User: Here is a nanobody design against 2-dehydro-3-deoxyphosphogluconate aldolase from Solibacillus. How does it sit?

Target: MRSAMMNTLEHLKKYPIISILRRLPQENCLKAVQALYEGGIRSVEITADSDDILSTIGEIKMRYPSMKVGAGTVLSVDMAEQLLDCRVDFMLSPVVNKTVIQKVVMNNCIMIPGAFTPTEVLEAYEAGAQIIKLFPAHFLGSKFIKDLSGPLPFIPCAPTGGIDSSNILEYLEAGAHCLGVSSAFPTHSKTIGDNEYQEIVRKALEITAIVRKFQEG

Starting nanobody: QVQLVESGGGSVQAGGSLRLSCAASGSISNFLLMAWFRQAPGKGREGVAVIGDSPAYTDAVKGRFTISQDNAKNTLYLQMNSLKPEDTAMYYCAAFDPNAKDGDYNDGFFFDYWGQGTQVTVSS

This is the structural model for those sequences.
Amino acid sequence: MRSAMMNTLEHLKKYPIISILRRLPQENCLKAVQALYEGGIRSVEITADSDDILSTIGEIKMRYPSMKVGAGTVLSVDMAEQLLDCRVDFMLSPVVNKTVIQKVVMNNCIMIPGAFTPTEVLEAYEAGAQIIKLFPAHFLGSKFIKDLSGPLPFIPCAPTGGIDSSNILEYLEAGAHCLGVSSAFPTHSKTIGDNEYQEIVRKALEITAIVRKFQEG
Amino acid sequence: QVQLVESGGGSVQAGGSLRLSCAASGSISNFLLMAWFRQAPGKGREGVAVIGDSPAYTDAVKGRFTISQDNAKNTLYLQMNSLKPEDTAMYYCAAFDPNAKDGDYNDGFFFDYWGQGTQVTVSS
């Protein structure tokens, strides 16, 4: 029988696009998730600084049982403990905090901390993180993953920052395990009307098609 | 509310130098990261240099540009040497604060605060 951690890790490899939703009201977040799901997205991150994050995670998991839901911006043990109680599928942070990593991993949950240098990548891995968020990827590029694969080939990476349909393939070819992407949804909208909804679906379909083609080849 | 204001742009011949400044309305030590981005006409916004504990640069500018900050003056700098026509762009200062409540959401860049930009034009 597989552990919940192994199931989530395999899911993130199979559905490697983690769509990131920052600071949306619950109603808009749920509409965005609906559009992302229609577009083939099966992994989402809701940032912990979102109002009502615990109930929002619960609602998404209830409505979309095949969706893996992560909590982002987990900066403290107290926040990690609350998220463990609501059975979030994985957690992410922008920084390496060994105490937070150890707390999450000791409770059989996937932790994806942000790292910016090879030293930080190794520190996060040695603290028990299963995937290392390469953030901000705008400044690292896919070359950073290739360069890491020489000395540290065993460390799964999730580049995040500046990733869209124009560069997803190069990150996948460089060996990314999964990718953090926010480009499939409106940047400022607190209201998701029919046009915004269809734009999210269209962008999600474009991204998931690239992934499917890569996985078939 | 955090404000970032760039200055120091202008026109220069290829091979020349410019120093960009970004003045912040509050303490820059509160930001996890500060960065310079640029956008050439008809192209998307791209990263140039970022600084947290240490600086990092995209390949296009490495060895030619230096990012630095002066916490006492709440100012971020970009020293640009050996400028090329390809460096012509609007340059933007940005800051990342994971605790920000009023930053720009869901734009794919993840930086919360942005300046209005300063134009750099490099002629042949």

Advisor: All structures and binding outcomes here are computed, not measured. Numbering is sequential along each chain, rather than by an antibody scheme.

The binder's CDR3 makes much of the contact. Its Phe110 rests against the target's Ile20, Phe135, Thr160, Gly161 and Ser182, and its Asp112 forms salt bridges with target Arg22 and Arg23. CDR1, CDR2 and framework Phe37 cover a largely hydrophobic target patch including Val95, Phe116, Pro136 and Phe139.

User: Would dropping the candidate with phenylalanine in place of Ala35 and tyrosine in place of Asn106 mean missing a better binder?

Advisor: No, predicted binding declines sharply. Originally, Ala35 in CDR1 lies against target Phe139, and Asn106 in CDR3 against target Phe185 and Thr187. The candidate has no reliable pose, so crowding by either ring is only a guess.

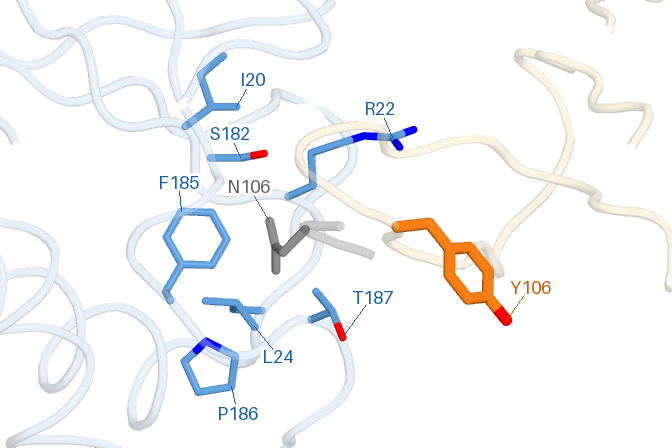
Tyrosine in place of Asn106, overlaid on the starting pose near target Phe185 and Thr187, with the old side chain gray, the new one orange and target residues blue. Each close-up shows one of several predicted models, with close polar atoms joined by dashes; only those that persist from model to model count as bonds in the text.

User: How do leucine in place of Ala35, phenylalanine in place of Tyr57 and alanine in place of Gly108 change binding?

Advisor: They erode predicted binding. Leu35 loses target Phe139 and only grazes Pro136, while several other binder contacts shift. Phe57 in CDR2 still brushes target Phe139, and Ala108 in CDR3 keeps the backbone hydrogen bond to target Gly162. Position 35 may have little room, though no substitution is isolated.

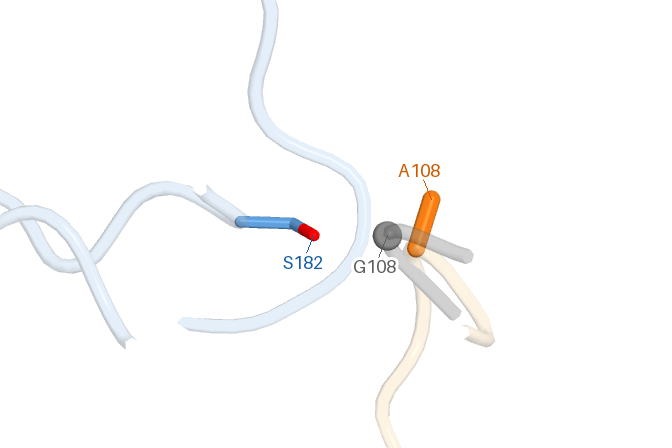
Alanine in place of Gly108, with target Ser182.

User: Give a verdict on serine in place of Phe110 with glutamate in place of Asp112: tighter, looser or the same?

Advisor: Looser, in the prediction. Ser110 hydrogen-bonds to target Arg22 and still touches Phe135, but gives up the rest of the ring's pocket. Glu112, though still acidic, loses the salt bridges to target Arg22 and Arg23. Either loss could explain it.

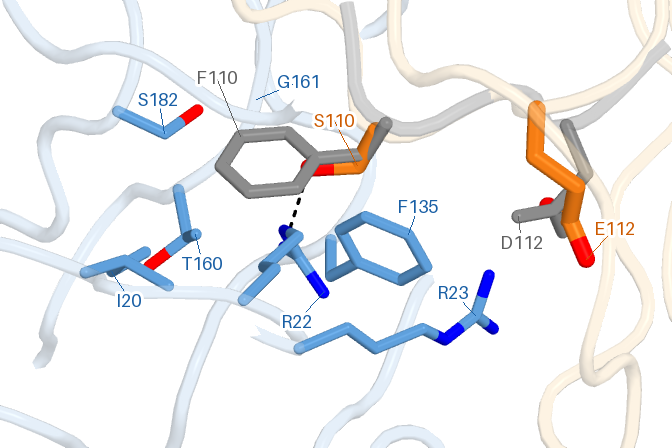
Serine in place of Phe110 and glutamate in place of Asp112, with target Ile20, Arg22, Arg23 and Phe135.

User: What does proline in place of Tyr105 do to affinity?

Advisor: It raises predicted affinity greatly, and this becomes the baseline. The CDR3 tyrosine lies against target Arg22 and Arg23, whereas proline just brushes His188. Binder Leu33 gains target Phe135, and binder Asn106 loses target Thr187. These contacts hardly explain the gain; proline may hold the loop in a favorable shape.

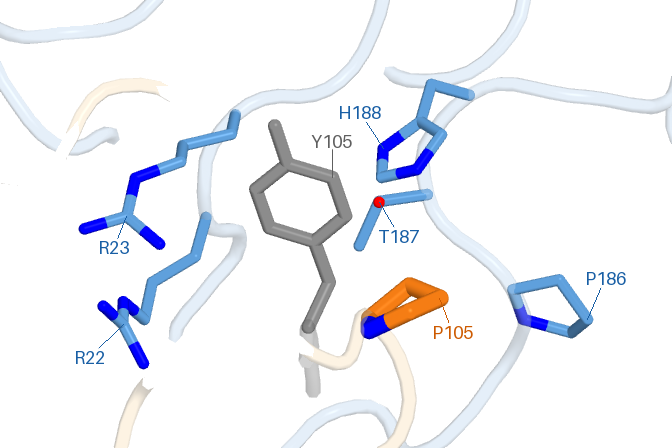
Proline in place of Tyr105, with target Arg22, Arg23 and His188.

User: Would I miss a better binder by dropping glycine in place of Asn106, lysine in place of Gly108 and methionine in place of Phe110?

Advisor: Yes, this candidate is predicted to bind better, and all three substitutions join the baseline. Lys108 keeps the backbone bond to target Gly162 and adds a salt bridge to Asp164. Flexible, hydrophobic Met110 retains most of the ring's contacts. Gly106 skims target Ser182, Ser183 and Phe185, where the baseline's asparagine has no lasting contact. The salt bridge plausibly helps, but credit cannot be divided.

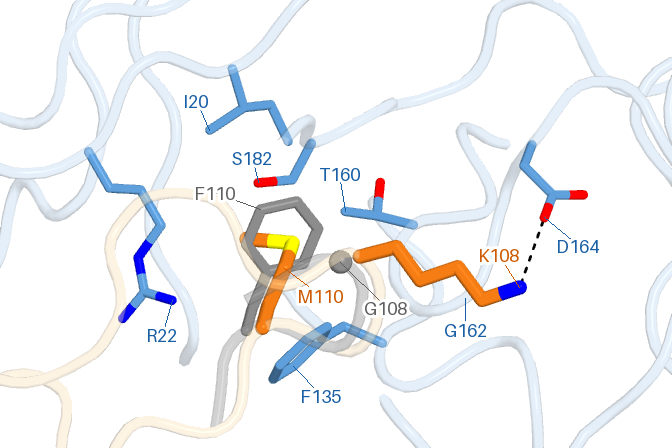
Methionine in place of Phe110 and lysine in place of Gly108, with target Ile20, Phe135, Gly162 and Asp164.

User: Briefly, how do aspartate in place of Leu32, proline in place of Val50 and glycine in place of Ala100 change binding?

Advisor: They erode predicted binding severely. In CDR1, Asp32 largely loses leucine's hydrophobic contact with target Val95, and neighboring Leu33 loses target Phe135. Pro50 in CDR2 still meets target Phe116 and Phe139, and Gly100 in CDR3 keeps its backbone bond to target Arg23. Charge beside a nonpolar surface may be costly, as may proline's backbone restriction.

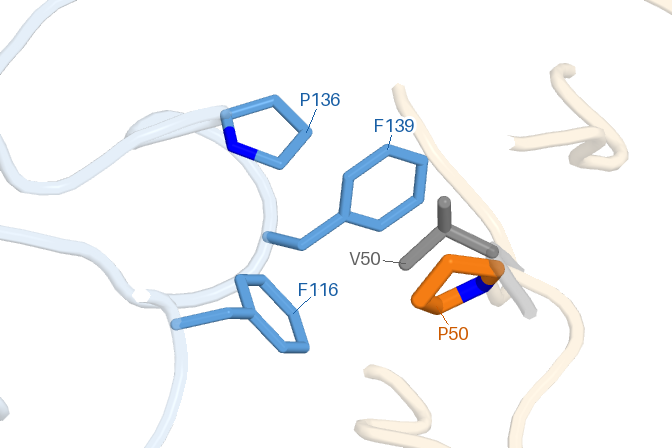
Proline in place of Val50, with target Phe116, Pro136 and Phe139.

User: Tighter, looser or the same with glutamate in place of Met110?

Advisor: Looser, as modelled. Glutamate lies against target Arg22 and Phe135 but loses Ile20, Thr160, Ser182 and the backbone bond to Arg22. As the only substitution, it suggests that this pocket prefers hydrophobic filling to an acid, despite the nearby arginine.

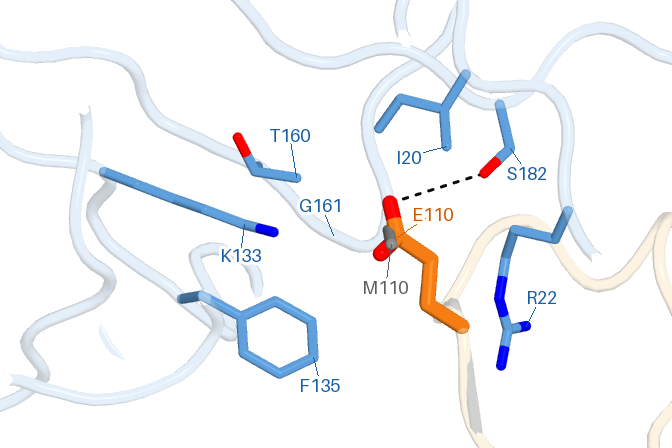
Glutamate in place of Met110, with target Ile20, Arg22, Phe135 and Thr160.

User: What do histidine in place of Leu32, valine in place of Leu33 and arginine in place of Gly106 do to affinity?

Advisor: They lower predicted affinity. His32 still meets target Val95, but the shorter Val33 no longer reaches Phe135 and Pro136. Arg106 rests on target Thr187 instead of skimming Ser182, Ser183 and Phe185. Lost packing at position 33 is a likely contributor.

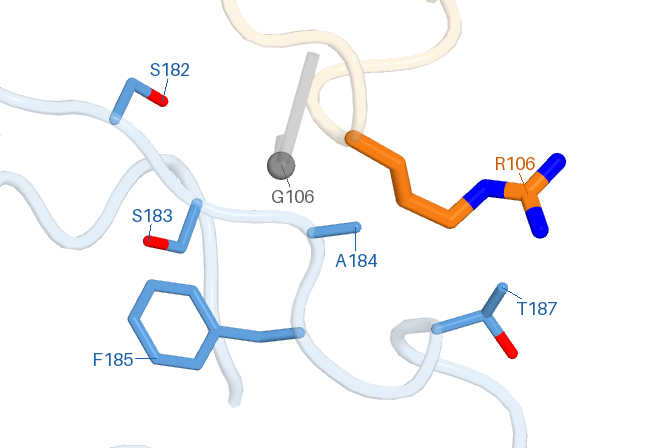
Arginine in place of Gly106, with target Ser182, Phe185 and Thr187.

User: If I drop tryptophan in place of Tyr57 with tyrosine in place of Phe111, do I miss a better binder?

Advisor: No, binding is expected to decline. Trp57 loses the light touch on target Phe139. In CDR3, Phe111 sits against target Pro136 and Phe139, whereas Tyr111 only grazes them and Arg22. Its hydroxyl may suit that nonpolar spot poorly, though tryptophan could share the blame.

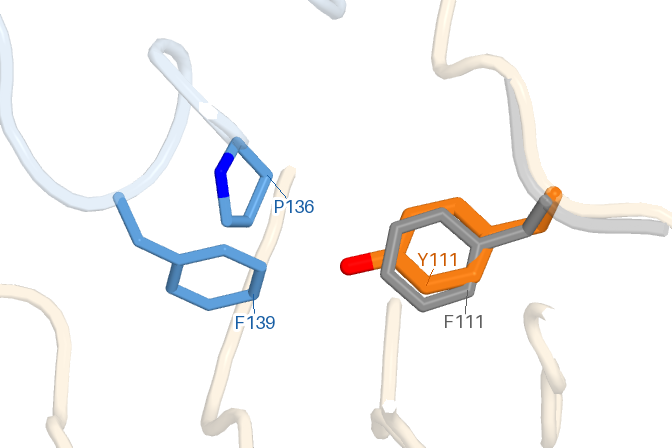
Tyrosine in place of Phe111, with target Pro136 and Phe139.

User: How do phenylalanine in place of Leu33 and tyrosine in place of Phe96 change binding?

Advisor: They boost predicted binding, and both enter the baseline. Phe33 keeps target Phe135 and Pro136 and also reaches Phe116. Tyr96 in CDR3 meets target Pro94 and Phe135 as before. Fuller aromatic packing at position 33 is a reasonable explanation, but the hydroxyl at 96 may also matter.

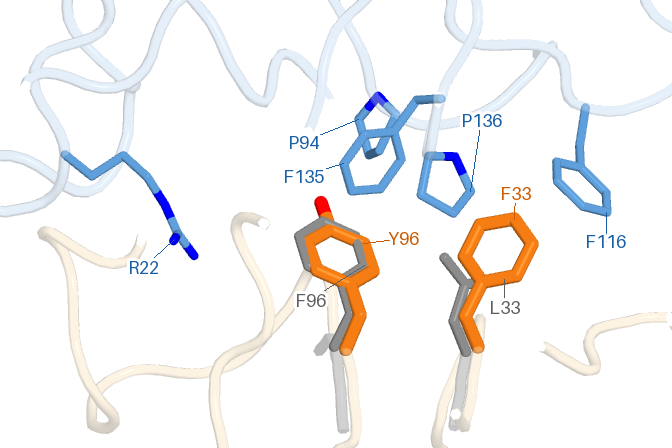
Phenylalanine in place of Leu33 and tyrosine in place of Phe96, with target Pro94, Phe116, Phe135 and Pro136.

User: What is the verdict on tryptophan in place of Asp102?

Advisor: About the same predicted binding, so the baseline keeps aspartate. Both residues hydrogen-bond to target Arg23 through the CDR3 backbone, which may be why the side chain matters little. Nearby, binder Pro105 trades target Arg22 for Leu24.

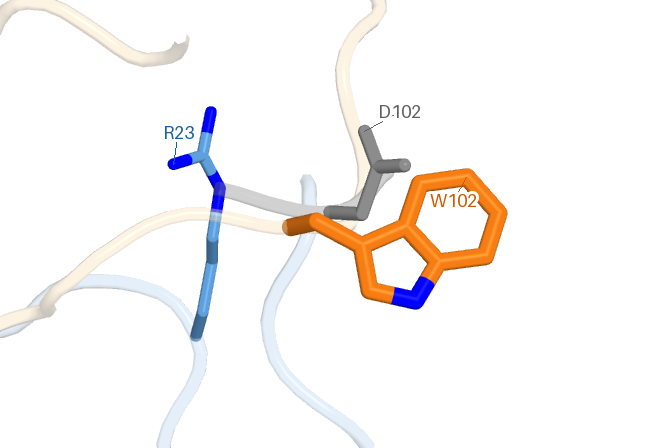
Tryptophan in place of Asp102, with target Arg23.

User: What do tyrosine in place of Ala100, tyrosine in place of Pro105 and glutamine in place of Lys108 do to affinity?

Advisor: They lower computed affinity. Tyr100 turns a light touch on target Arg23 into packing and a backbone bond, while binder Asp102 loses its bond there. In this baseline, Pro105 lies against target Arg22 and Arg23; Tyr105 moves to Leu24 and Ser189. Neutral Gln108 keeps the bond to target Gly162 and meets Ser183, but loses the Asp164 salt bridge. Losing the proline or the charge could outweigh the new contacts.

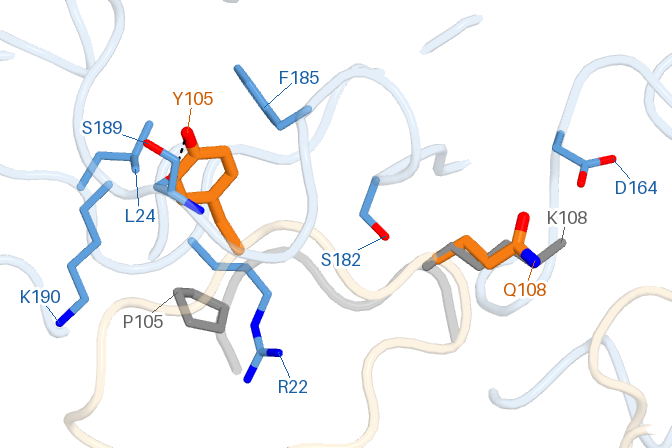
Tyrosine in place of Pro105 and glutamine in place of Lys108, with target Arg22, Leu24, Asp164 and Ser189.

User: Would dropping histidine in place of Gly106 with threonine in place of Phe109 cost me a better binder?

Advisor: No, predicted binding falls steeply. His106 settles against target Phe185, replacing glycine's light contacts nearby. In CDR3, Thr109 still meets target His138 and adds a backbone bond to it, but loses Gly162. Framework Gly47 loses its own backbone bond to target His138. The loop may need glycine's flexibility, phenylalanine's bulk or both.

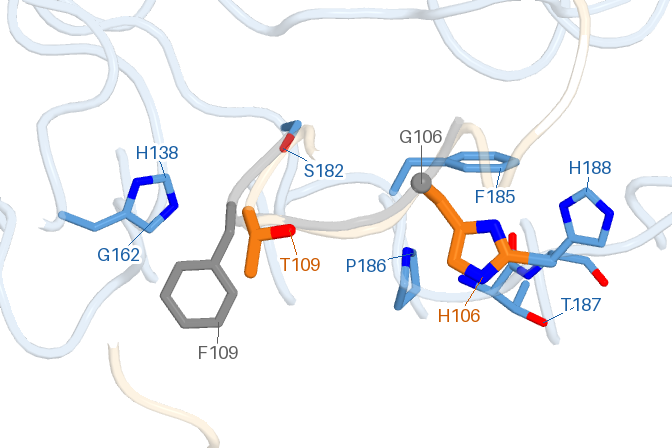
Histidine in place of Gly106 and threonine in place of Phe109, with target His138, Gly162 and Phe185.

User: How does serine in place of Asp104 change binding?

Advisor: It leaves predicted binding about as is, and the baseline stands. The CDR3 aspartate only brushes target Arg22, Arg23 and His188. Serine gains a backbone bond to target Arg22, but binder Asp102 loses its bond to Arg23 and binder Pro105 leaves Arg22, so the changes may cancel.

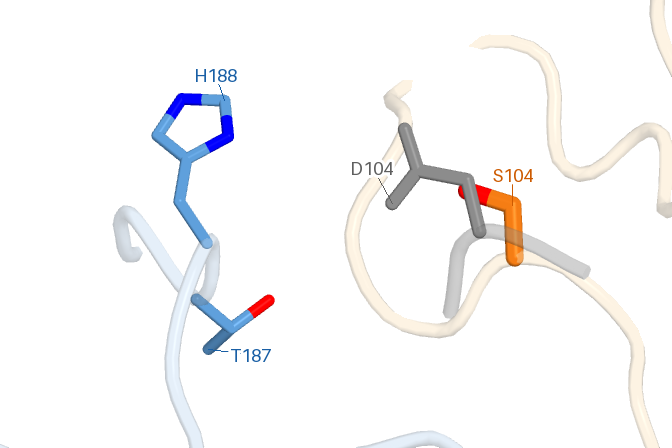
Serine in place of Asp104, with target Thr187 and His188.

User: Which design comes out best?

Advisor: The baseline carrying Phe33, Tyr96, Pro105, Gly106, Lys108 and Met110. It has a confidently modelled interface and is predicted to bind far better than the start.

Best design: QVQLVESGGGSVQAGGSLRLSCAASGSISNFLFMAWFRQAPGKGREGVAVIGDSPAYTDAVKGRFTISQDNAKNTLYLQMNSLKPEDTAMYYCAAYDPNAKDGDPGDKFMFDYWGQGTQVTVSS

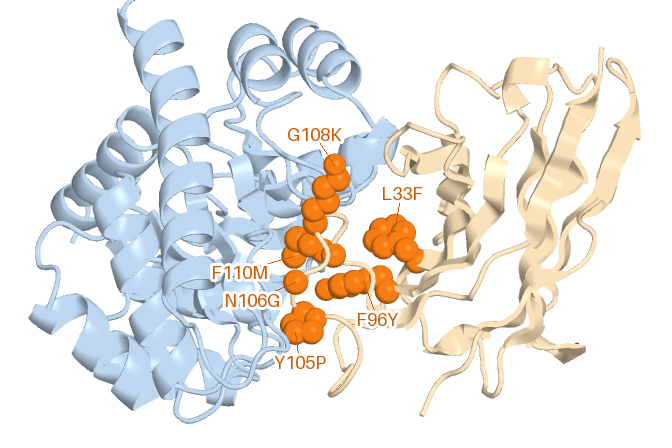
The whole final complex, with the target pale blue, the binder pale orange and side chains that differ from the start as orange spheres.

User: So what does this target want from a binder?

Advisor: The predictions favor hydrophobic coverage of the target's Val95, Phe116, Phe135, Pro136 and Phe139 by binder Leu32, Phe33, Val50, Tyr96 and Phe111, with small Ala35 among them. They favor methionine or phenylalanine at 110 against target Ile20 and Phe135, and Phe109 against target His138. Binder Asp112 pairs with target Arg22 and Arg23, and binder Lys108 with target Asp164. Proline at 105 is the clearest single gain, while 102 and 104 tolerate the substitutions tried.

They disfavor glutamate at 110. Less certainly, because these substitutions come in groups, they disfavor bulk at 35 or 106, smaller side chains at 33, 109 or 110, aspartate at 32, proline at 50, tyrosine at 111 and glutamate at 112.